# Substitutions in a minibinder against an anti-sigma factor antagonist

Target, an anti-sigma factor antagonist from Chloroflexota (possibly a single domain): MKLISERKGAVLVISFAEEGGLEASNVMDFRESVMELLKEGDKVVLDLGRVNFVDSSGLGAIVALGRSLSRGGGELRLASVTPHVRTVFELTRLHRAFEIYDTVEEAVASFGTD

Starting binder, 68 residues: SELEYQKRMLKPYENHPEYPELIRLLIEFNKALDAGDEAAFDKYTAQFVDLFGKIKADVMEQRKRELQ

Predicted complex (target, then binder):
């Protein structure tokens, strides 16, 4: 799976090159690609604007990323969550476990507010 | 309640044959979360998400047939 990354100040923004799902068939590629981009202690915005579907594997990968970043002294924040994925987060109560922003710009700015 | 909020989001799917199982998984997931049972939470969340995906796909397919 192809990811796009950009550093906006101290924040690493990760997004998806193509629209699609995050699911069992591609989740290992997602995990490997993200691991190649991360540095210890990174503050990360995951831009979910091109992710229109998640299964249990995809959801688990997002949760695992958040846990991994927290253990490393960083943090994961989410941006541009699409309607179906938002519904999955709300139904599983994970919308309370992450800071979720309408836009990447808002999510990046949130790391600058103490 | 949290279950009532979740049910409102699931109203479009309430007539699906597997809807009762979807609600059962929500109840078990909510119990696991409230009890701090991480293993049960992970298990029921996974089952819920995958069943919900199946139910949504079934409903979407039925709507396509109705529009033909």
């Amino acid at each position: 799976m192809k990811l796009i990354s950009e550093r906006k100040g101290a924040v690493l923004v990760i997004s998806f090159a193509e629209e699609g799902g995050l699911e069992a068939s591609n989740v290992m590629d997602f995990r490997e690609s993200v691991m190649e981009l991360l540095k210890e202690g990174d503050k990360v915005v995951l831009d979910l604007g091109r992710v229109n579907f998640v299964d249990s594997s995809g959801l688990g990968a997002i949760v695992a990323l958040g846990r991994s970043l927290s253990r490393g002294g960083g943090e994961l924040r989410l941006a541009s969550v699409t309607p179906h994925v938002r519904t999955v987060f709300e139904l599983t109560r994970l919308h309370r476990a992450f800071e979720i922003y309408d836009t990447v710009e808002e999510a990046v700015a949130s790391f600058g507010t103490d | 309640s949290e279950l009532e909020y979740q049910k409102r989001m699931l109203k479009p799917y309430e007539n699906h044959p597997e809807y009762p199982e979807l609600i059962r998984l929500l109840i078990e997931f909510n119990k696991a979360l409230d009890a701090g049972d991480e293993a049960a939470f992970d298990k029921y969340t996974a089952q819920f998400v995958d069943l919900f995906g199946k139910i949504k796909a079934d409903v979407m397919e039925q709507r396509k047939r109705e529009l033909q």

The site centred on a helical stretch of the target, where His84, Thr87, Val88, Leu91, Thr92 and Leu94 offered a largely nonpolar surface. Around it lay the target's Asp55, Ser56, Arg67, Glu90, Arg93 and Arg96. The binder met this surface with three helices.

All structures and effects on binding described here came from computational prediction rather than laboratory measurement. Each variant was compared with the reference, the best design up to that point.

## Ala46 to Leu

Changing Ala46 to Leu in helix 3 was predicted to impair binding severely. The alanine had only grazed target Ser56, whereas leucine packed against it. Several contacts formed elsewhere, but binder Phe52 lost its packing on target His84. The larger side chain may have shifted how helix 3 sat on the target. Ala46 was retained.

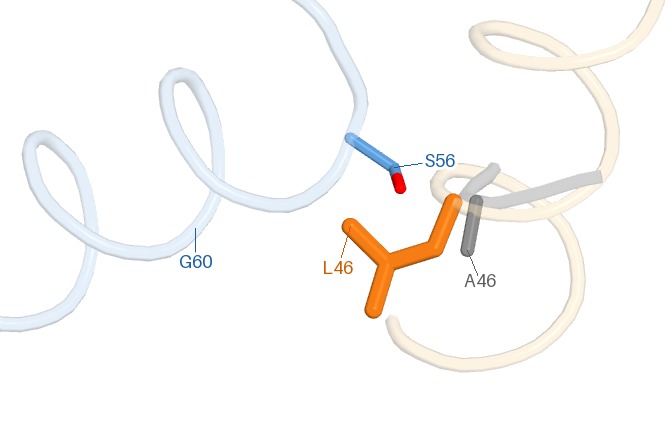
Ala46 to Leu beside target Ser56 and Gly60, with the old side chain in gray, the new one in orange and target residues in blue. Dashes in these pictures mark polar contacts in a single prediction; the text goes by what most predictions agree on, which may be fewer bonds.

## Asn30 to His and Asp50 to Glu

Together, Asn30 to His in helix 2 and Asp50 to Glu in helix 3 were predicted to impair binding greatly. Asn30 had lain at the edge of target Arg93, while Asp50 had hydrogen-bonded to the side chain and backbone of target Ser56, despite the like charge of nearby Asp55. The variant could not be placed reliably on the target. A longer acid might have missed those hydrogen bonds, but neither substitution was tested alone. Both were discarded.

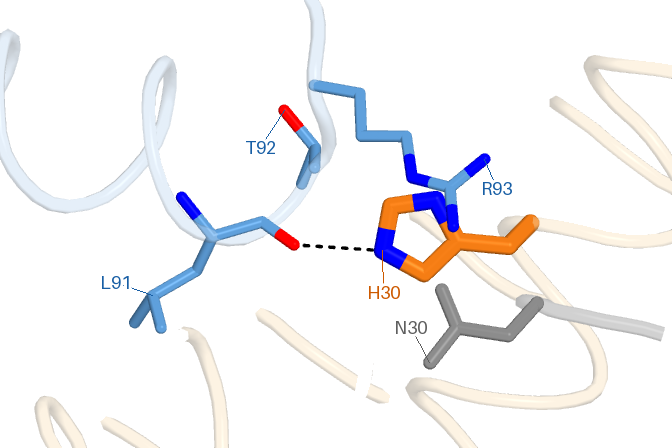
Asn30 to His, shown with target Leu91, Thr92 and Arg93.

## Leu10 to Glu

Leu10 to Glu, in helix 1, was predicted to impair binding sharply. Leucine had rested against target Leu91, and with glutamate no dependable bound arrangement emerged. Burying a carboxylate against a nonpolar side chain costs it its hydration, a plausible cause of the loss. The starting design remained the reference.

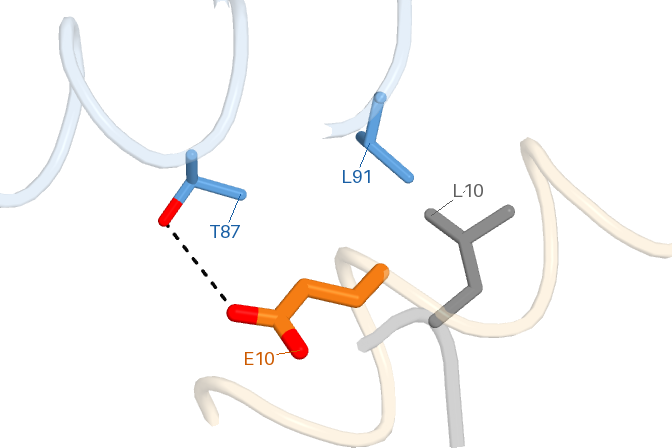
Leu10 to Glu near target Thr87 and Leu91.

## Leu33 to Ile and Phe52 to Thr

A variant combining Leu33 to Ile in helix 2 with Phe52 to Thr in helix 3 was predicted to impair binding heavily. Leu33 had packed against target Arg93, and the Phe52 ring had spanned target His84, Thr87, Val88 and Leu91. The new complex was too uncertain to assign contacts. Threonine probably could not cover the same surface, although the branched isoleucine may also have contributed. Neither was kept.

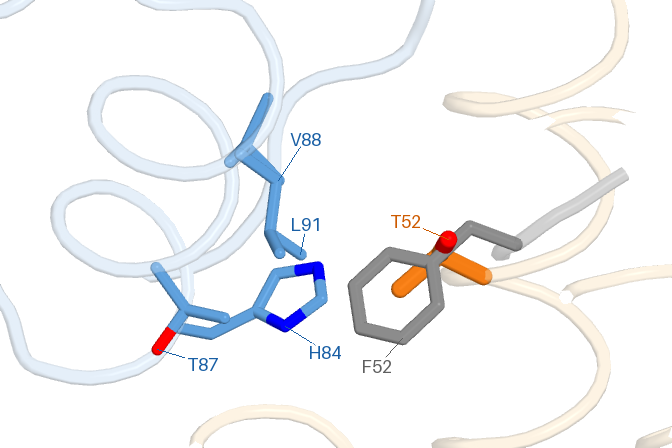
Phe52 to Thr with target His84, Thr87, Val88 and Leu91.

## Met9 to Thr

With Met9 to Thr in helix 1, predicted binding was essentially unchanged. Methionine had reached target Glu90 and Leu91, while the shorter threonine met only Leu91. Binder Tyr5 also lost its hydrogen bond to target Glu90. New contacts, including a salt bridge from binder Asp42 to target Arg67, may have offset these losses. The reference kept Met9.

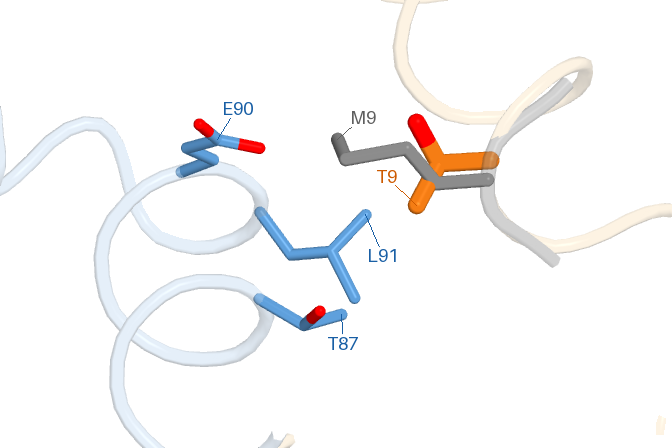
Met9 to Thr alongside target Thr87, Glu90 and Leu91.

## Asp42 to Met and Asp58 to Glu

Asp42 to Met and Asp58 to Glu, both in helix 3, were jointly predicted to improve binding. Asp42 had brushed target Arg67, but Met42 made no consistent target contact, and neither acid at position 58 did. The gains lay elsewhere: binder Asn30 hydrogen-bonded to target Arg93, and binder Phe41 and Asp50 packed against target Leu94 and Ser56, respectively. Methionine and glutamate both favor helices more than aspartate does, so a steadier helix 3 was one possible explanation. Their effects could not be separated, and the pair was carried forward in the new reference.

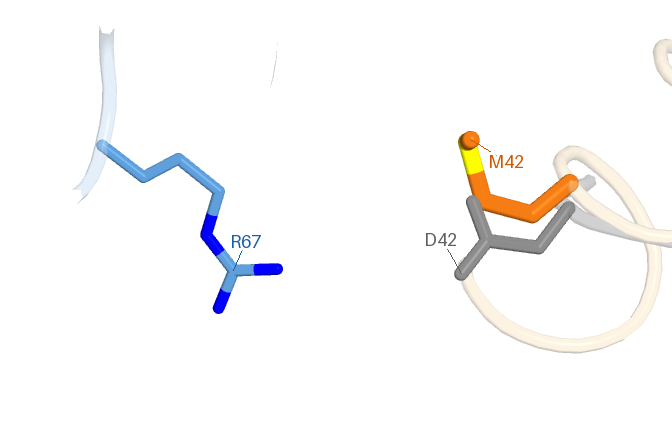
Asp42 to Met, shown with target Arg67.

## Val49 to Tyr

The helix 3 substitution Val49 to Tyr was predicted to impair binding drastically. Valine had nestled among target Asp55, Ser56 and Val88, whereas the tyrosine variant gave no trustworthy pose. The space likely suited a compact side chain and could not take a phenol ring. Val49 stayed.

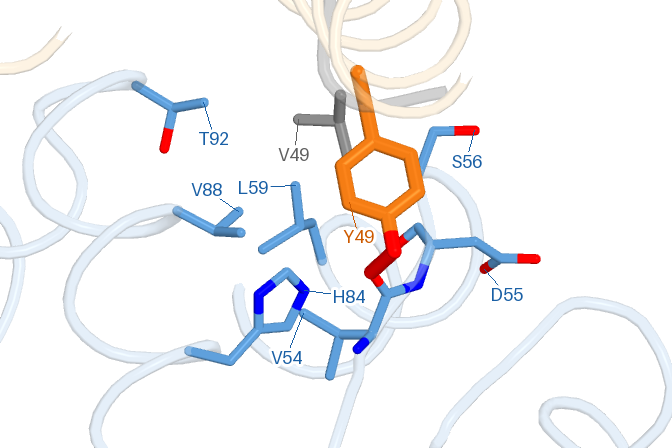
Val49 to Tyr among target Val54, Asp55, Ser56, Leu59, His84, Val88 and Thr92.

## Leu33 to His

Changing Leu33 to His in helix 2 was predicted to improve binding. Both side chains packed against target Arg93, so the contacts did not explain the gain. Arginine may simply have fitted less well against the forked end of leucine. This variant became the reference.

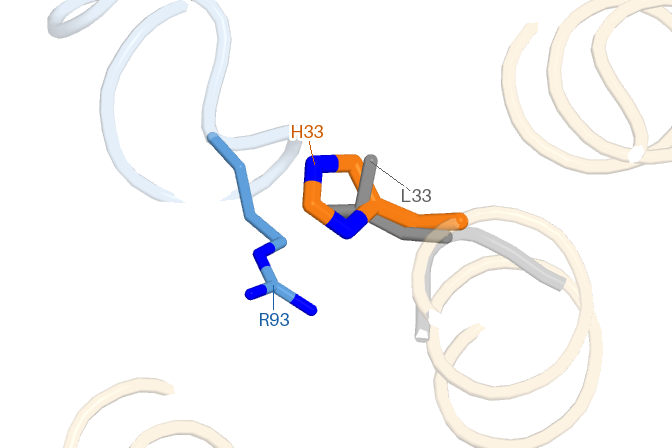
Leu33 to His beside target Arg93.

## Leu26 to Tyr

Predicted binding was strongly impaired by Leu26 to Tyr in helix 2. Either residue made only glancing contact with target Leu91, but the contacts of helix 1 changed. Binder Glu2 came away from target Arg93, binder Gln6 lost its hydrogen bond to the target Leu91 backbone, and binder Met9 traded target Glu90 for Thr87. The bulkier ring may have displaced that helix, and the substitution was dropped.

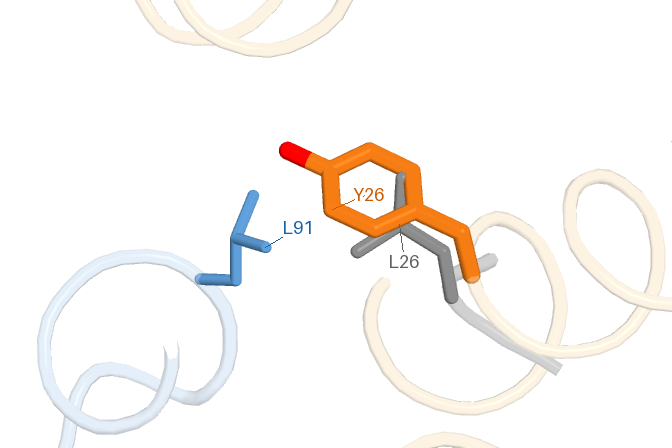
Leu26 to Tyr near target Leu91.

## Lys56 to Met

Lys56 to Met, in the binder's third helix, was predicted to impair binding by a wide margin. Lysine had both packed against target His84 and hydrogen-bonded to it. Methionine preserved only the packing, which suggested that the terminal amine mattered here. The reference kept its lysine.

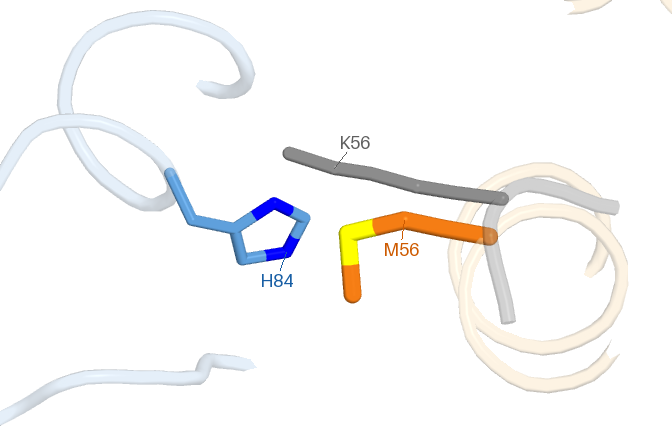
Lys56 to Met with target His84.

## Thr45 to Val

Thr45 to Val in helix 3 was predicted to improve binding. Thr45 had touched target Thr92 in the starting design but had no stable target contact in the current reference. Valine restored that packing, and binder Glu38 gained packing against target Arg67. Exchanging a hydroxyl for a methyl group probably suited the nonpolar surroundings while adding little bulk. Val45 joined Met42, Glu58 and His33 in the reference.

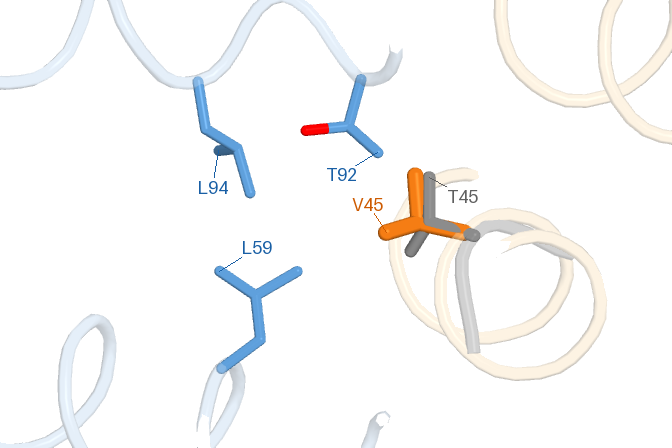
Thr45 to Val alongside target Leu59, Thr92 and Leu94.

## Glu2 to His

Near the start of helix 1, Glu2 to His was predicted to leave binding about the same. Glutamate had packed against target Arg93 and, in this reference, formed a salt bridge with target Arg96. Histidine kept the packing and exchanged the bridge for a hydrogen bond to Arg93, while binder Phe29 gained contact with target Leu91. The trade appeared roughly even and was not adopted.

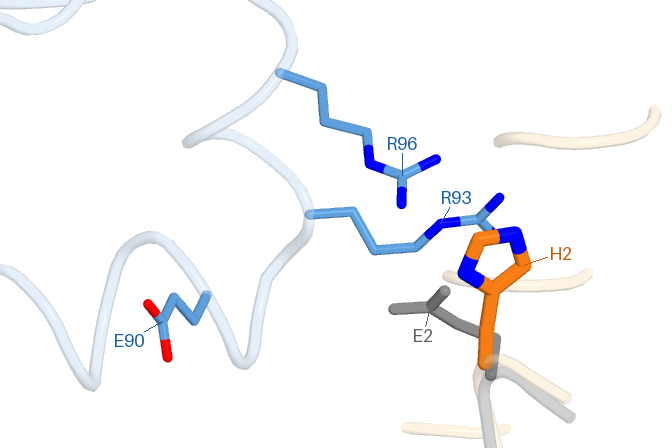
Glu2 to His with target Glu90, Arg93 and Arg96.

## Phe29 to Tyr and Val45 to Trp

Pairing Phe29 to Tyr in helix 2 with Val45 to Trp in helix 3 was predicted to impair binding severely. Both positions stayed against target Thr92. Tyr29 added a hydrogen bond to the target Leu91 backbone, and Trp45 reached target Leu59 and Leu94. However, binder Asp34 lost its salt bridge to target Arg93, and binder Glu38 and Phe41 lost their packing against target Arg67 and Leu94, respectively. The added bulk may have pried that end of the interface apart, though neither substitution could be blamed alone. Both were set aside.

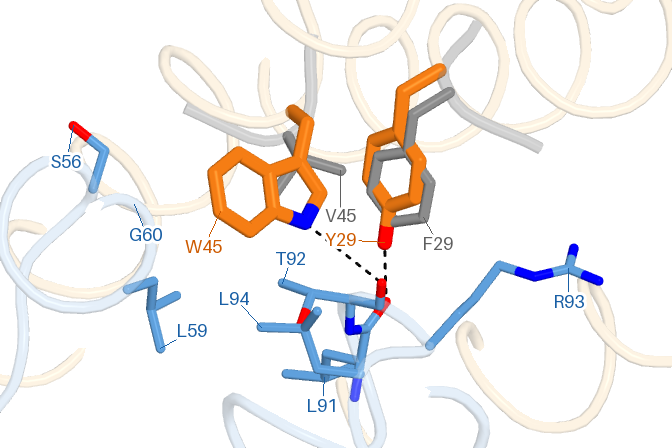
Val45 to Trp and Phe29 to Tyr among target Ser56, Leu59, Gly60, Leu91, Thr92, Arg93 and Leu94.

## Tyr5 to Ser

Tyr5 to Ser in helix 1 made little difference to predicted binding. Tyrosine had hydrogen-bonded to target Glu90, while the much shorter serine found no lasting partner on the target. That bond probably contributed little, perhaps because water could replace it. The reference was unchanged.

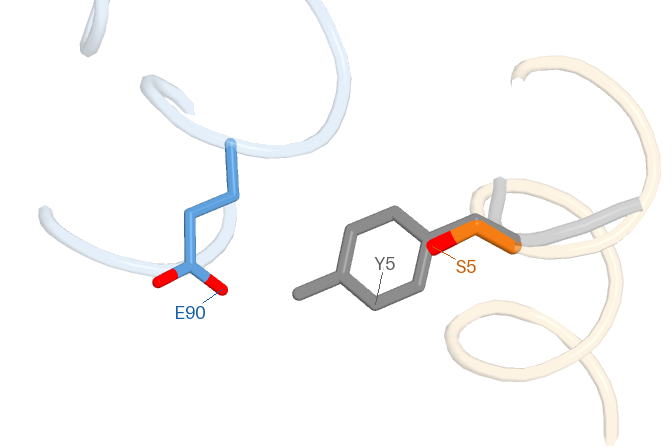
Tyr5 to Ser, shown with target Glu90.

## Tyr5 to Gln and Glu38 to Val

Binding was predicted to hold roughly steady with Tyr5 to Gln in helix 1 and Glu38 to Val in helix 3. Glutamine did not maintain the hydrogen bond to target Glu90. Valine only skimmed target Arg67, where glutamate had supplied packing and a salt bridge. Both polar links therefore seemed dispensable, although new packing of binder Met9 against target Thr87 may have compensated. The pair was not carried forward.

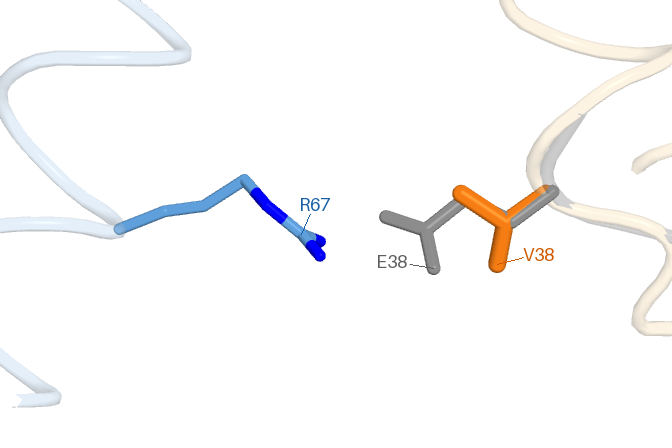
Glu38 to Val near target Arg67.

## His33 to Met

His33 to Met in helix 2 was predicted to have little effect on binding. In this reference, histidine hydrogen-bonded to target Arg93 as well as packing against it. Methionine kept only the packing, and binder Phe29 gained contact with target Leu91. The hydrogen bond thus seemed unnecessary, and a flat ring or a flexible chain may each have accommodated the arginine better than leucine. His33 was retained.

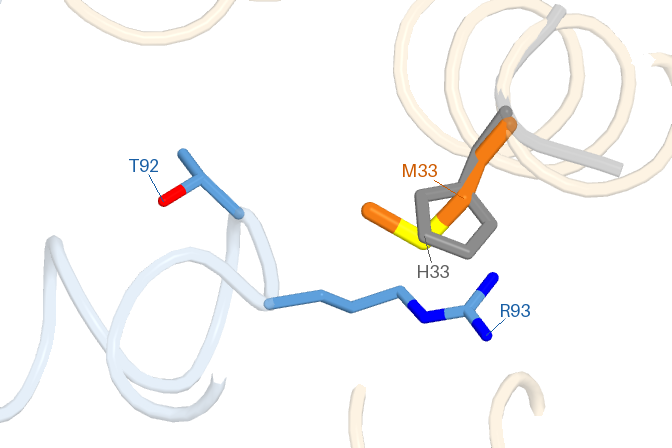
His33 to Met beside target Thr92 and Arg93.

## The resulting design

Best design overall: SELEYQKRMLKPYENHPEYPELIRLLIEFNKAHDAGDEAAFMKYVAQFVDLFGKIKAEVMEQRKRELQ

This design carried Leu33 to His, Asp42 to Met, Thr45 to Val and Asp58 to Glu. Together, the substitutions were predicted to improve binding greatly over the start, and the interface was modelled with confidence.

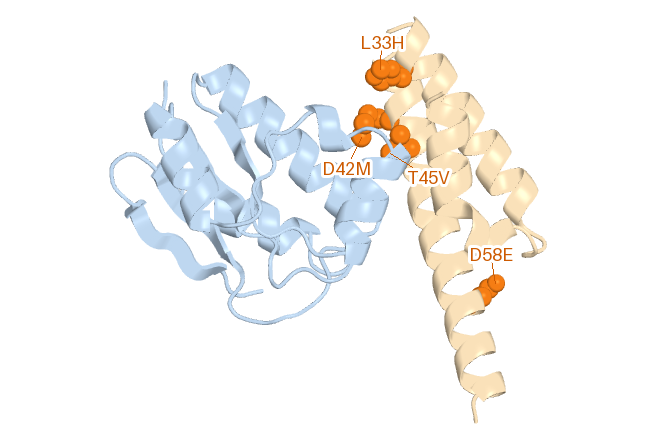
The whole final complex, with the target in pale blue, the binder in pale orange and the side chains that differ from the start as orange spheres.

## What the predictions favored

The predictions favored a closely fitted nonpolar core. Binder Leu10, Phe29, Phe48 and Phe52 covered the target surface around Leu91 and Thr92, with Phe52 extending to His84, Thr87 and Val88, and binder Phe41 met target Leu94. Compact side chains suited the middle of helix 3: valine at 45 and 49, and alanine at 46. The helix-friendly pair Met42 and Glu58 was favored without steady target contact.

Among polar contacts, the clearest preference was for binder Lys56 hydrogen-bonding to target His84. Binder Asp50 at target Ser56 and binder Asp34 at target Arg93 also seemed worth keeping, though that evidence came from paired substitutions. Histidine or methionine at binder position 33 served about equally against Arg93, and binder positions 2, 5, 9 and 38 tolerated the replacements tried.

The predictions disfavored an acid at binder position 10 and extra bulk at 26, 46 or 49, as well as the pairs that shrank Phe52 or enlarged Phe29 and Val45. Larger side chains sometimes added contacts while established ones were lost, so more contact at one position did not ensure better predicted binding.